Researcher: How does a binder hold a helix whose leucines lie among charged side chains, covering the oily surface while leaving the charges with partners or water? That is the problem posed by this site on a Legionella antitoxin.

The target, possibly one domain of the protein: MKTVSYTNMREHLAEIMEEVAQGEEICFTRKGHEPFIFKKVRTPTDQELEVAKKLKREKTIAKLKARHEKTLDLLADK

The starting minibinder, 80 residues long: SNDENEPITEAAERLFEEGMNLFVAAVKKGDKVIADKAKATFRKLPISDKKGFIDLLAKTARRNKMSKNYLDLLAELQAL

Here is the predicted structure of the unmutated complex.
């Protein structure tokens, strides 16, 4: 579950709401308050959850690949 | 329930990074001890993350001329 501050929520509300629409649950924090949970009113279907997992995995794999791509290319014979 | 669709955990990400660093070091040095460590780290990865690891290495080898050390270690990982 992702945690966001009051300031971050205010600055990035549209992006955060899109994440929530995709099934993300957000722990919202504000100084002087107990944390809040933001989630969409509807429970995601099993299919929606599987699509979200696939997308998150694809993004993480792409990040890892990009991080190492240049280093691996430098192992090539010249 | 296909494990290939599960999100990568923080622990799996660290193993991927460690395994990749060991792979690079093993290839650069031609060192069997480092290569064995790379294989041990790779074996700890979830099956779906193993596929991602191999895909990256194989793609690099398709677009570059890689050393014998690289190709040999890649083949060993593919056999695991």
């Amino acid at each position: 579950m992702k945690t966001v501050s009051y300031t971050n929520m205010r600055e990035h509300l549209a992006e955060i709401m899109e994440e929530v629409a995709q099934g993300e649950e957000i722990c919202f924090t504000r100084k002087g308050h107990e944390p809040f949970i933001f989630k969409k009113v509807r429970t995601p279907t099993d299919q929606e959850l599987e699509v979200a997992k696939k997308l998150k995995r694809e993004k993480t794999i792409a990040k890892l690949k990009a991080r190492h791509e240049k280093t691996l290319d430098l192992l090539a014979d010249k | 329930s296909n494990d290939e669709n599960e999100p990568i955990t923080e622990a799996a990400e660290r193993l991927f990074e460690e395994g990749m660093n060991l792979f690079v070091a093993a290839v650069k040095k031609g060192d069997k001890v480092i290569a064995d460590k790379a294989k041990a780290t790779f074996r700890k990865l979830p099956i779906s993350d193993k596929k991602g690891f191999i895909d990256l290495l194989a793609k690099t080898a398709r677009r570059n001329k890689m050393s014998k050390n690289y190709l040999d270690l890649l083949a060993e990982l593919q056999a695991l």

Modeller: The binder lays its first and third helices against target Leu64, Leu72 and Leu75, with polar contacts alongside. Structures and binding changes alike are computed predictions for each variant, not measurements.

Researcher: Is R63K a gain-of-affinity change?

Modeller: No, it reduces predicted affinity. Binder Arg63, in helix 3, rests against target Glu69 and forms salt bridges with both Glu69 and Asp73. The lysine design has no reliably predicted pose. Lysine keeps the charge, so I infer that arginine's broad guanidinium group is better at spanning the two carboxylates.

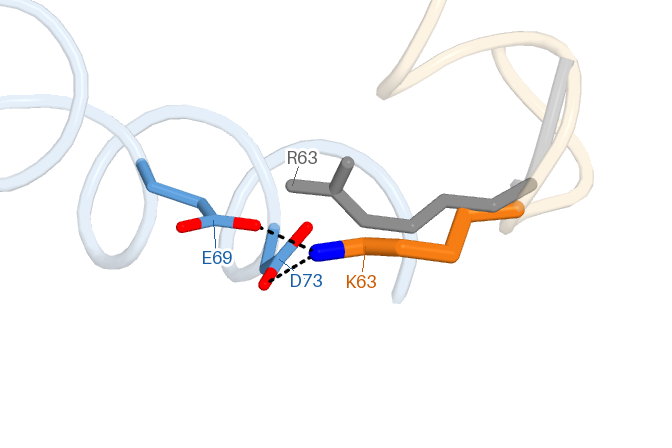
R63K beside target Glu69 and Asp73, with the old side chain in gray, the new one in orange and target residues in blue. In every panel, a dashed line is a polar contact in that particular model; the text follows the consensus of the predictions, so the two can differ.

Researcher: Is the E4P design a weaker or stronger partner for the target?

Modeller: Apparently neither, by prediction. Binder position 4, in the opening loop, hydrogen-bonds to target Arg57 through its backbone, and proline preserves that bond. Binder Asn5 gains contact with target Lys54, while binder Asp3 approaches the like charge of target Glu50, so these shifts may cancel. The start remains the running best.

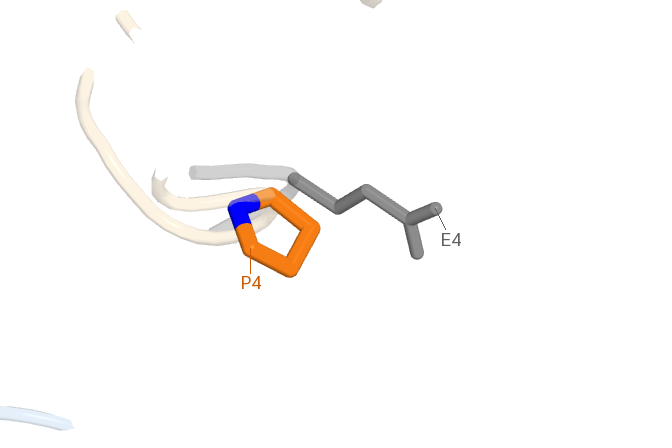
E4P, with no target residue near enough to be drawn.

Researcher: Is T60L expected to increase affinity?

Modeller: No; a decrease is expected. Binder Thr60, in helix 3, sits against target Leu72. Leucine is more hydrophobic but also bulkier, and may not fit there. That is an inference, since the resulting complex is uncertain.

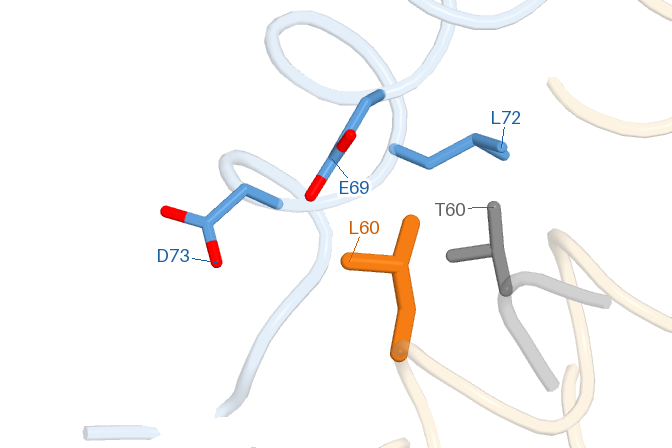
T60L near target Glu69, Leu72 and Asp73.

Researcher: Evaluate F16M+V24A: better binder, worse binder, or equivalent?

Modeller: Worse binder, as modelled. In helix 1, binder Phe16 covers target Leu64, and binder Val24 meets target Thr71 and Leu75. Trading a rigid ring for a flexible chain and trimming valine could each loosen the packing, but there is no dependable pose, and neither change is isolated.

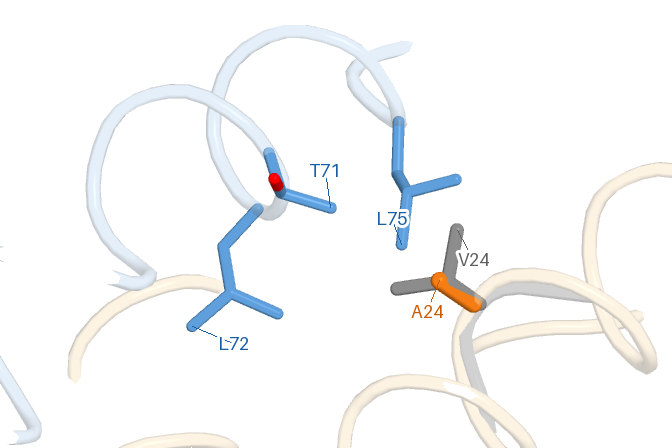
V24A near target Thr71, Leu72 and Leu75.

Researcher: Does E17L+V27G make the association less stable?

Modeller: Yes, the predicted association becomes far less stable. Binder Glu17 lies against target Leu64, pairs with Arg67 and hydrogen-bonds to His68, while binder Val27 touches target Leu75. Leucine cannot make those polar bonds, and glycine removes a side chain and tends to destabilize helices. Either could contribute, and the new contacts cannot be assigned.

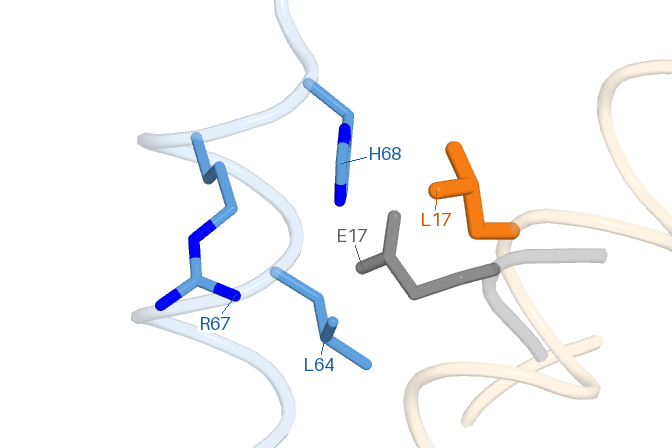
E17L near target Leu64, Arg67 and His68.

Researcher: Is V24W a gain-of-affinity change?

Modeller: No, predicted affinity falls sharply. Binder Val24 fits against target Thr71 and Leu75, and with tryptophan the binder has no convincing placement. The large indole probably crowds a space suited to a compact side chain.

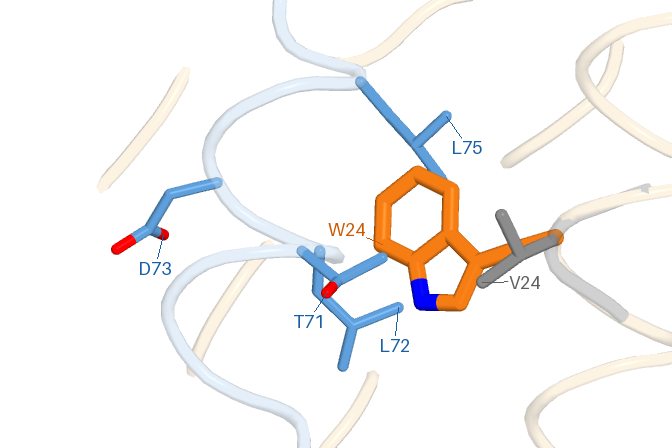
V24W laid onto the earlier design's pose, near target Thr71, Leu72, Asp73 and Leu75.

Researcher: Is the M20S design a weaker or stronger partner?

Modeller: Weaker, it appears from the prediction. Binder Met20 reaches from helix 1 to target His68 and Leu72. The new arrangement is uncertain, but short, polar serine would presumably leave that surface poorly covered.

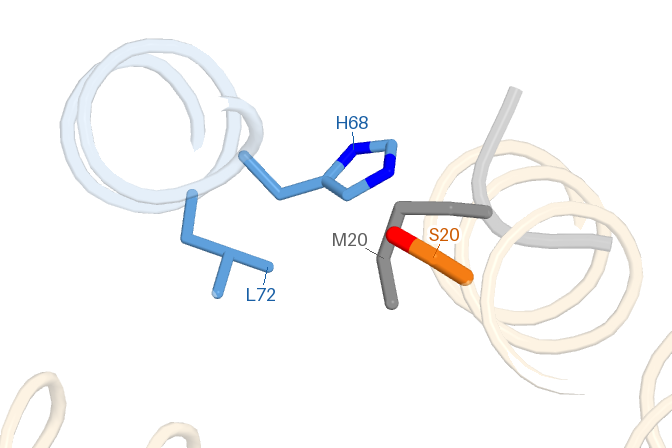
M20S near target His68 and Leu72.

Researcher: Is E17M expected to increase affinity?

Modeller: No; a decrease is expected. Methionine is long enough to pack much as binder Glu17 does, but lacks the carboxylate that engages target Arg67 and His68. No trustworthy pose emerges, though this lone change suggests that those polar bonds matter.

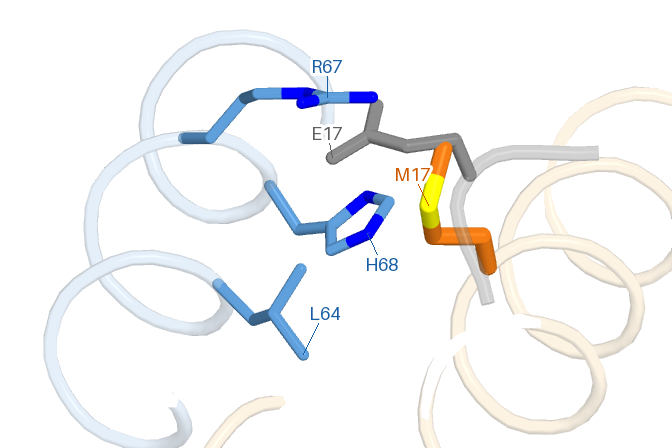
E17M near target Leu64, Arg67 and His68.

Researcher: Evaluate E6D+N64R: better, worse, or equivalent?

Modeller: A worse binder, by prediction. Both positions lie in binder loops. Glu6 only grazes target Lys53 and Arg57, while Asn64 hydrogen-bonds to target Asp73 and rests on Ala76. Arginine could in principle pair with that aspartate, so the old contacts do not explain the loss, and the new ones are uncertain. Neither change can be singled out.

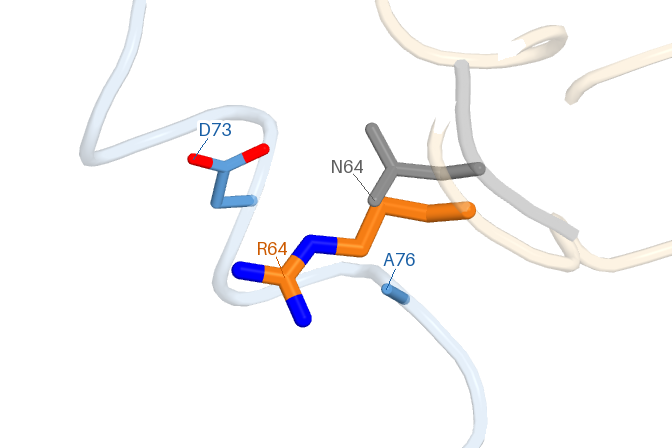
N64R near target Asp73 and Ala76.

Researcher: Does I8L+N21E make the association less stable?

Modeller: No, computed stability is about the same. Binder Ile8, in the opening loop, nestles against target Arg57, Thr60 and Ile61, and binder Asn21, in helix 1, brushes target His68. Neither replacement keeps a steady contact, which hints that this loop packing is dispensable. The pair is not carried forward.

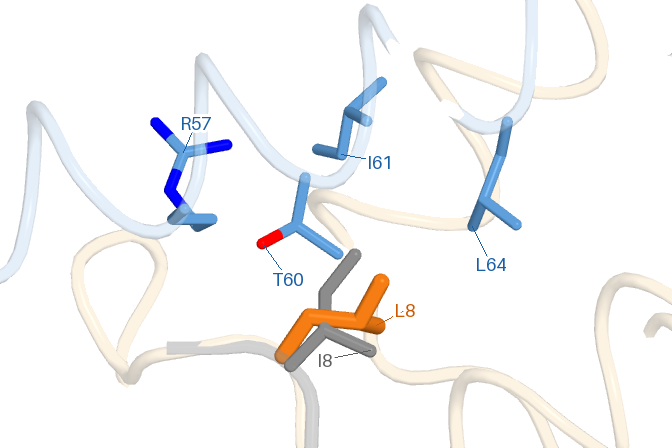
I8L near target Arg57, Thr60, Ile61 and Leu64.

Researcher: Is Y70L a gain-of-affinity change?

Modeller: No, it reduces modelled affinity. Binder Tyr70, in helix 4, helps surround target Leu75. Leucine may lack the reach and flat face of the ring, though its placement is too uncertain to confirm that. The start is still the running best.

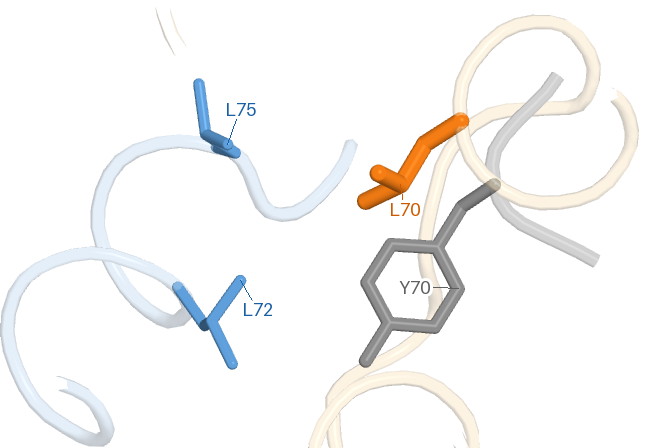
Y70L near target Leu72 and Leu75.

Researcher: Is the E17D+N64R design a weaker or stronger partner?

Modeller: Stronger, the prediction indicates, and it becomes the running best. Binder Asp17 keeps the salt bridge to target Arg67 and the hydrogen bond to His68, but no longer reaches Leu64. Binder Arg64 turns the hydrogen bond with target Asp73 into a salt bridge and still rests on Ala76. Elsewhere, binder Glu13 gains packing against target Thr60, and binder Arg63 loses its packing against target Glu69.

Both new residues complement the charge opposite them, which plausibly helps. Neither earns the credit alone, and N64R also appears in the poorer design with E6D, so that arginine does not guarantee a gain.

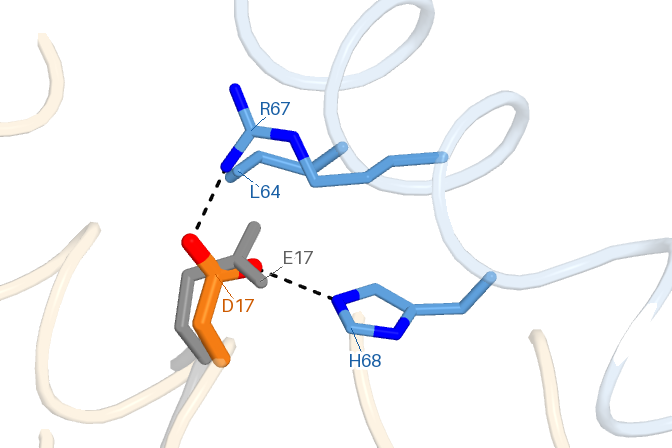
E17D near target Leu64, Arg67 and His68.

Researcher: Is A58V, added to that pair, expected to increase affinity?

Modeller: Yes, an increase is expected, and the change is kept. Neither alanine nor valine at this position in binder helix 3 steadily touches the target, and the salt bridge from binder Asp49 to target Arg57 disappears. The contacts do not explain the gain; better packing within the binder is only a possibility.

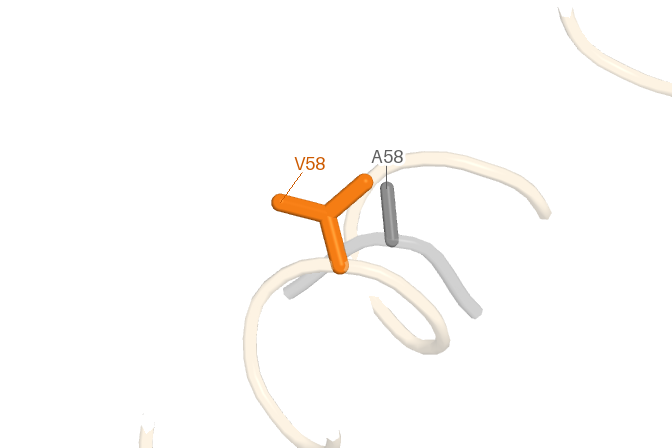
A58V, with no target residue near enough to be drawn.

Researcher: Evaluate E4P on this running best: better, worse, or equivalent?

Modeller: Equivalent in predicted binding. The backbone bond to target Arg57 again survives, consistent with the side chain mattering little. Binder Asp3 gains a salt bridge to target Lys53 without evident benefit, and binder Glu4 stays.

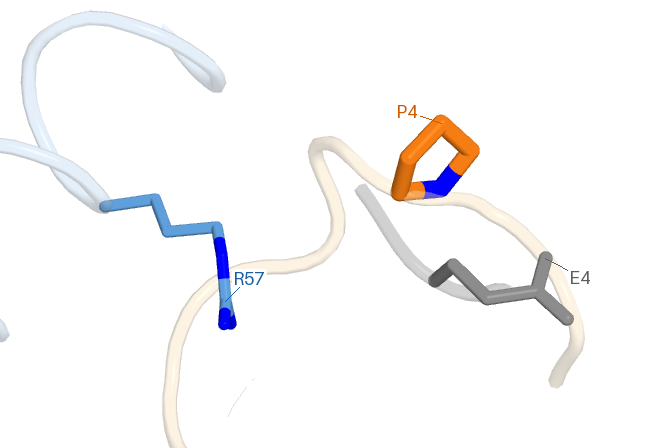
E4P near target Arg57.

Researcher: Does F23S make the association less stable?

Modeller: Yes, far less stable, as modelled. Binder Phe23, in helix 1, presses on target Leu72, whereas serine only skims Leu75. Binder Leu56 and Leu57 also lose target Leu72, and binder Lys28 loses target Leu75. New contacts form toward the other end of the site, from binder Ser48 and Asp49 to target Arg57 and from binder Phe53 to target Leu64, but do not compensate. I infer that the ring organizes the hydrophobic cluster around target Leu72.

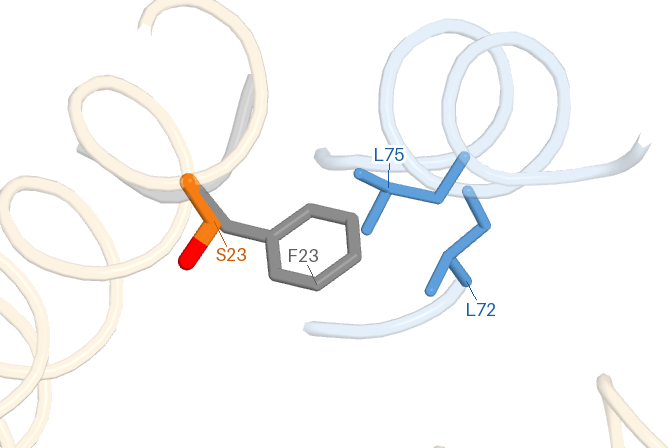
F23S near target Leu72 and Leu75.

Researcher: Is D49L a gain-of-affinity change?

Modeller: Yes, predicted affinity improves, and it joins the running best. Binder Asp49, in helix 3, has already lost its salt bridge and makes only glancing contact with target Ile61. Leucine settles against target Leu64, so the likely benefit is replacing an unpaired charge with nonpolar packing.

Other shifts may contribute. Binder Asn5 gains a backbone hydrogen bond to target Arg57, and binder Asp55 meets target Lys65. Meanwhile, binder Glu6 loses a salt bridge to target Lys53, and binder Pro7 leaves target Lys56.

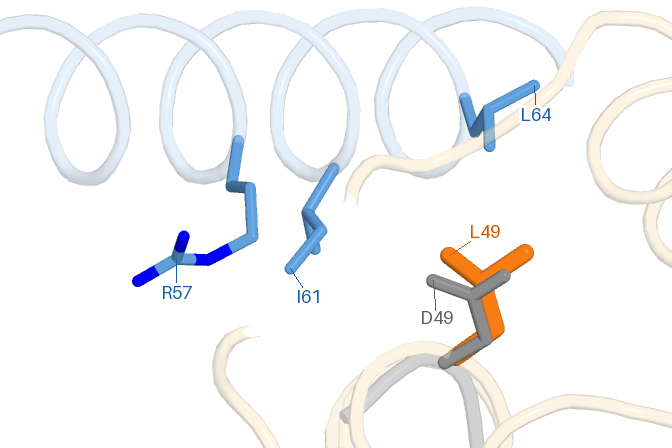
D49L near target Arg57, Ile61 and Leu64.

Researcher: Is the K28H design a weaker or stronger partner?

Modeller: Apparently neither, as computed. Binder Lys28, in helix 1, lies against target Leu75, which histidine hardly reaches. That contact seems peripheral, perhaps because other binder residues already surround the leucine. The lysine is retained.

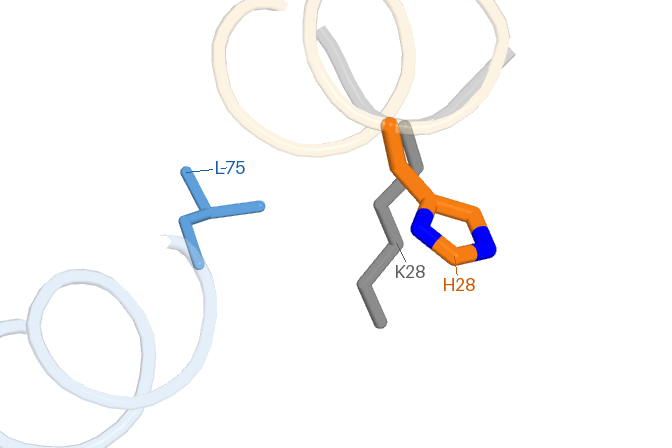
K28H near target Leu75.

Researcher: Which design is best overall?

Modeller: The one carrying E17D+D49L+A58V+N64R. It is predicted to bind far better than the start, and its interface is modelled with confidence.

Its sequence: SNDENEPITEAAERLFDEGMNLFVAAVKKGDKVIADKAKATFRKLPISLKKGFIDLLVKTARRRKMSKNYLDLLAELQAL

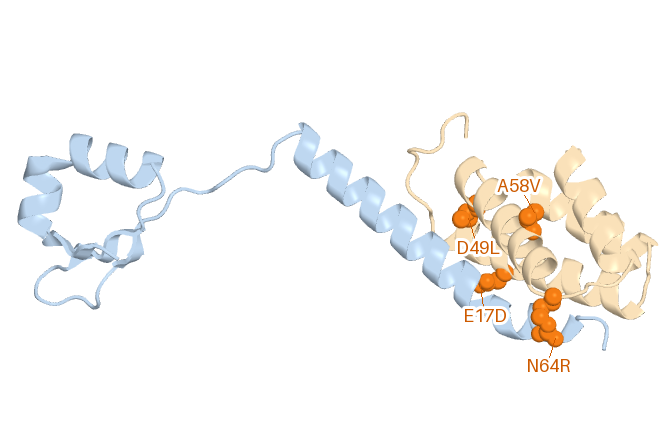
The whole final complex, with the target in pale blue, the binder in pale orange and side chains that differ from the start as orange spheres.

Researcher: What does this target want from a binder?

Modeller: The predictions favor a closely fitted hydrophobic surface along its leucines. Binder Met20, Phe23, Leu56, Leu57 and Thr60 surround target Leu72. Binder Val24, Val27, Met66 and Tyr70 enclose target Leu75, and binder Phe16 and Leu49 cover target Leu64. Size appears to count as much as oiliness, with rings favored at binder positions 23 and 70, a long nonpolar chain at 20, leucine at 49, and compact residues at 24 and 60.

Alongside, they favor complementary charges: a carboxylate at binder position 17 for target Arg67 and His68, and arginine at binder position 63 for target Asp73. The best design also has Arg64, which arrives together with Asp17 and ends up simply resting on target Ala76, and Val58, which helps without steady target contact. Binder positions 4, 8, 21 and 28 tolerate the replacements tried.

The predictions argue against putting small polar residues in the hydrophobic cluster, adding bulk at binder positions 24 or 60, removing the charge at 17, or treating lysine as a substitute for arginine at 63.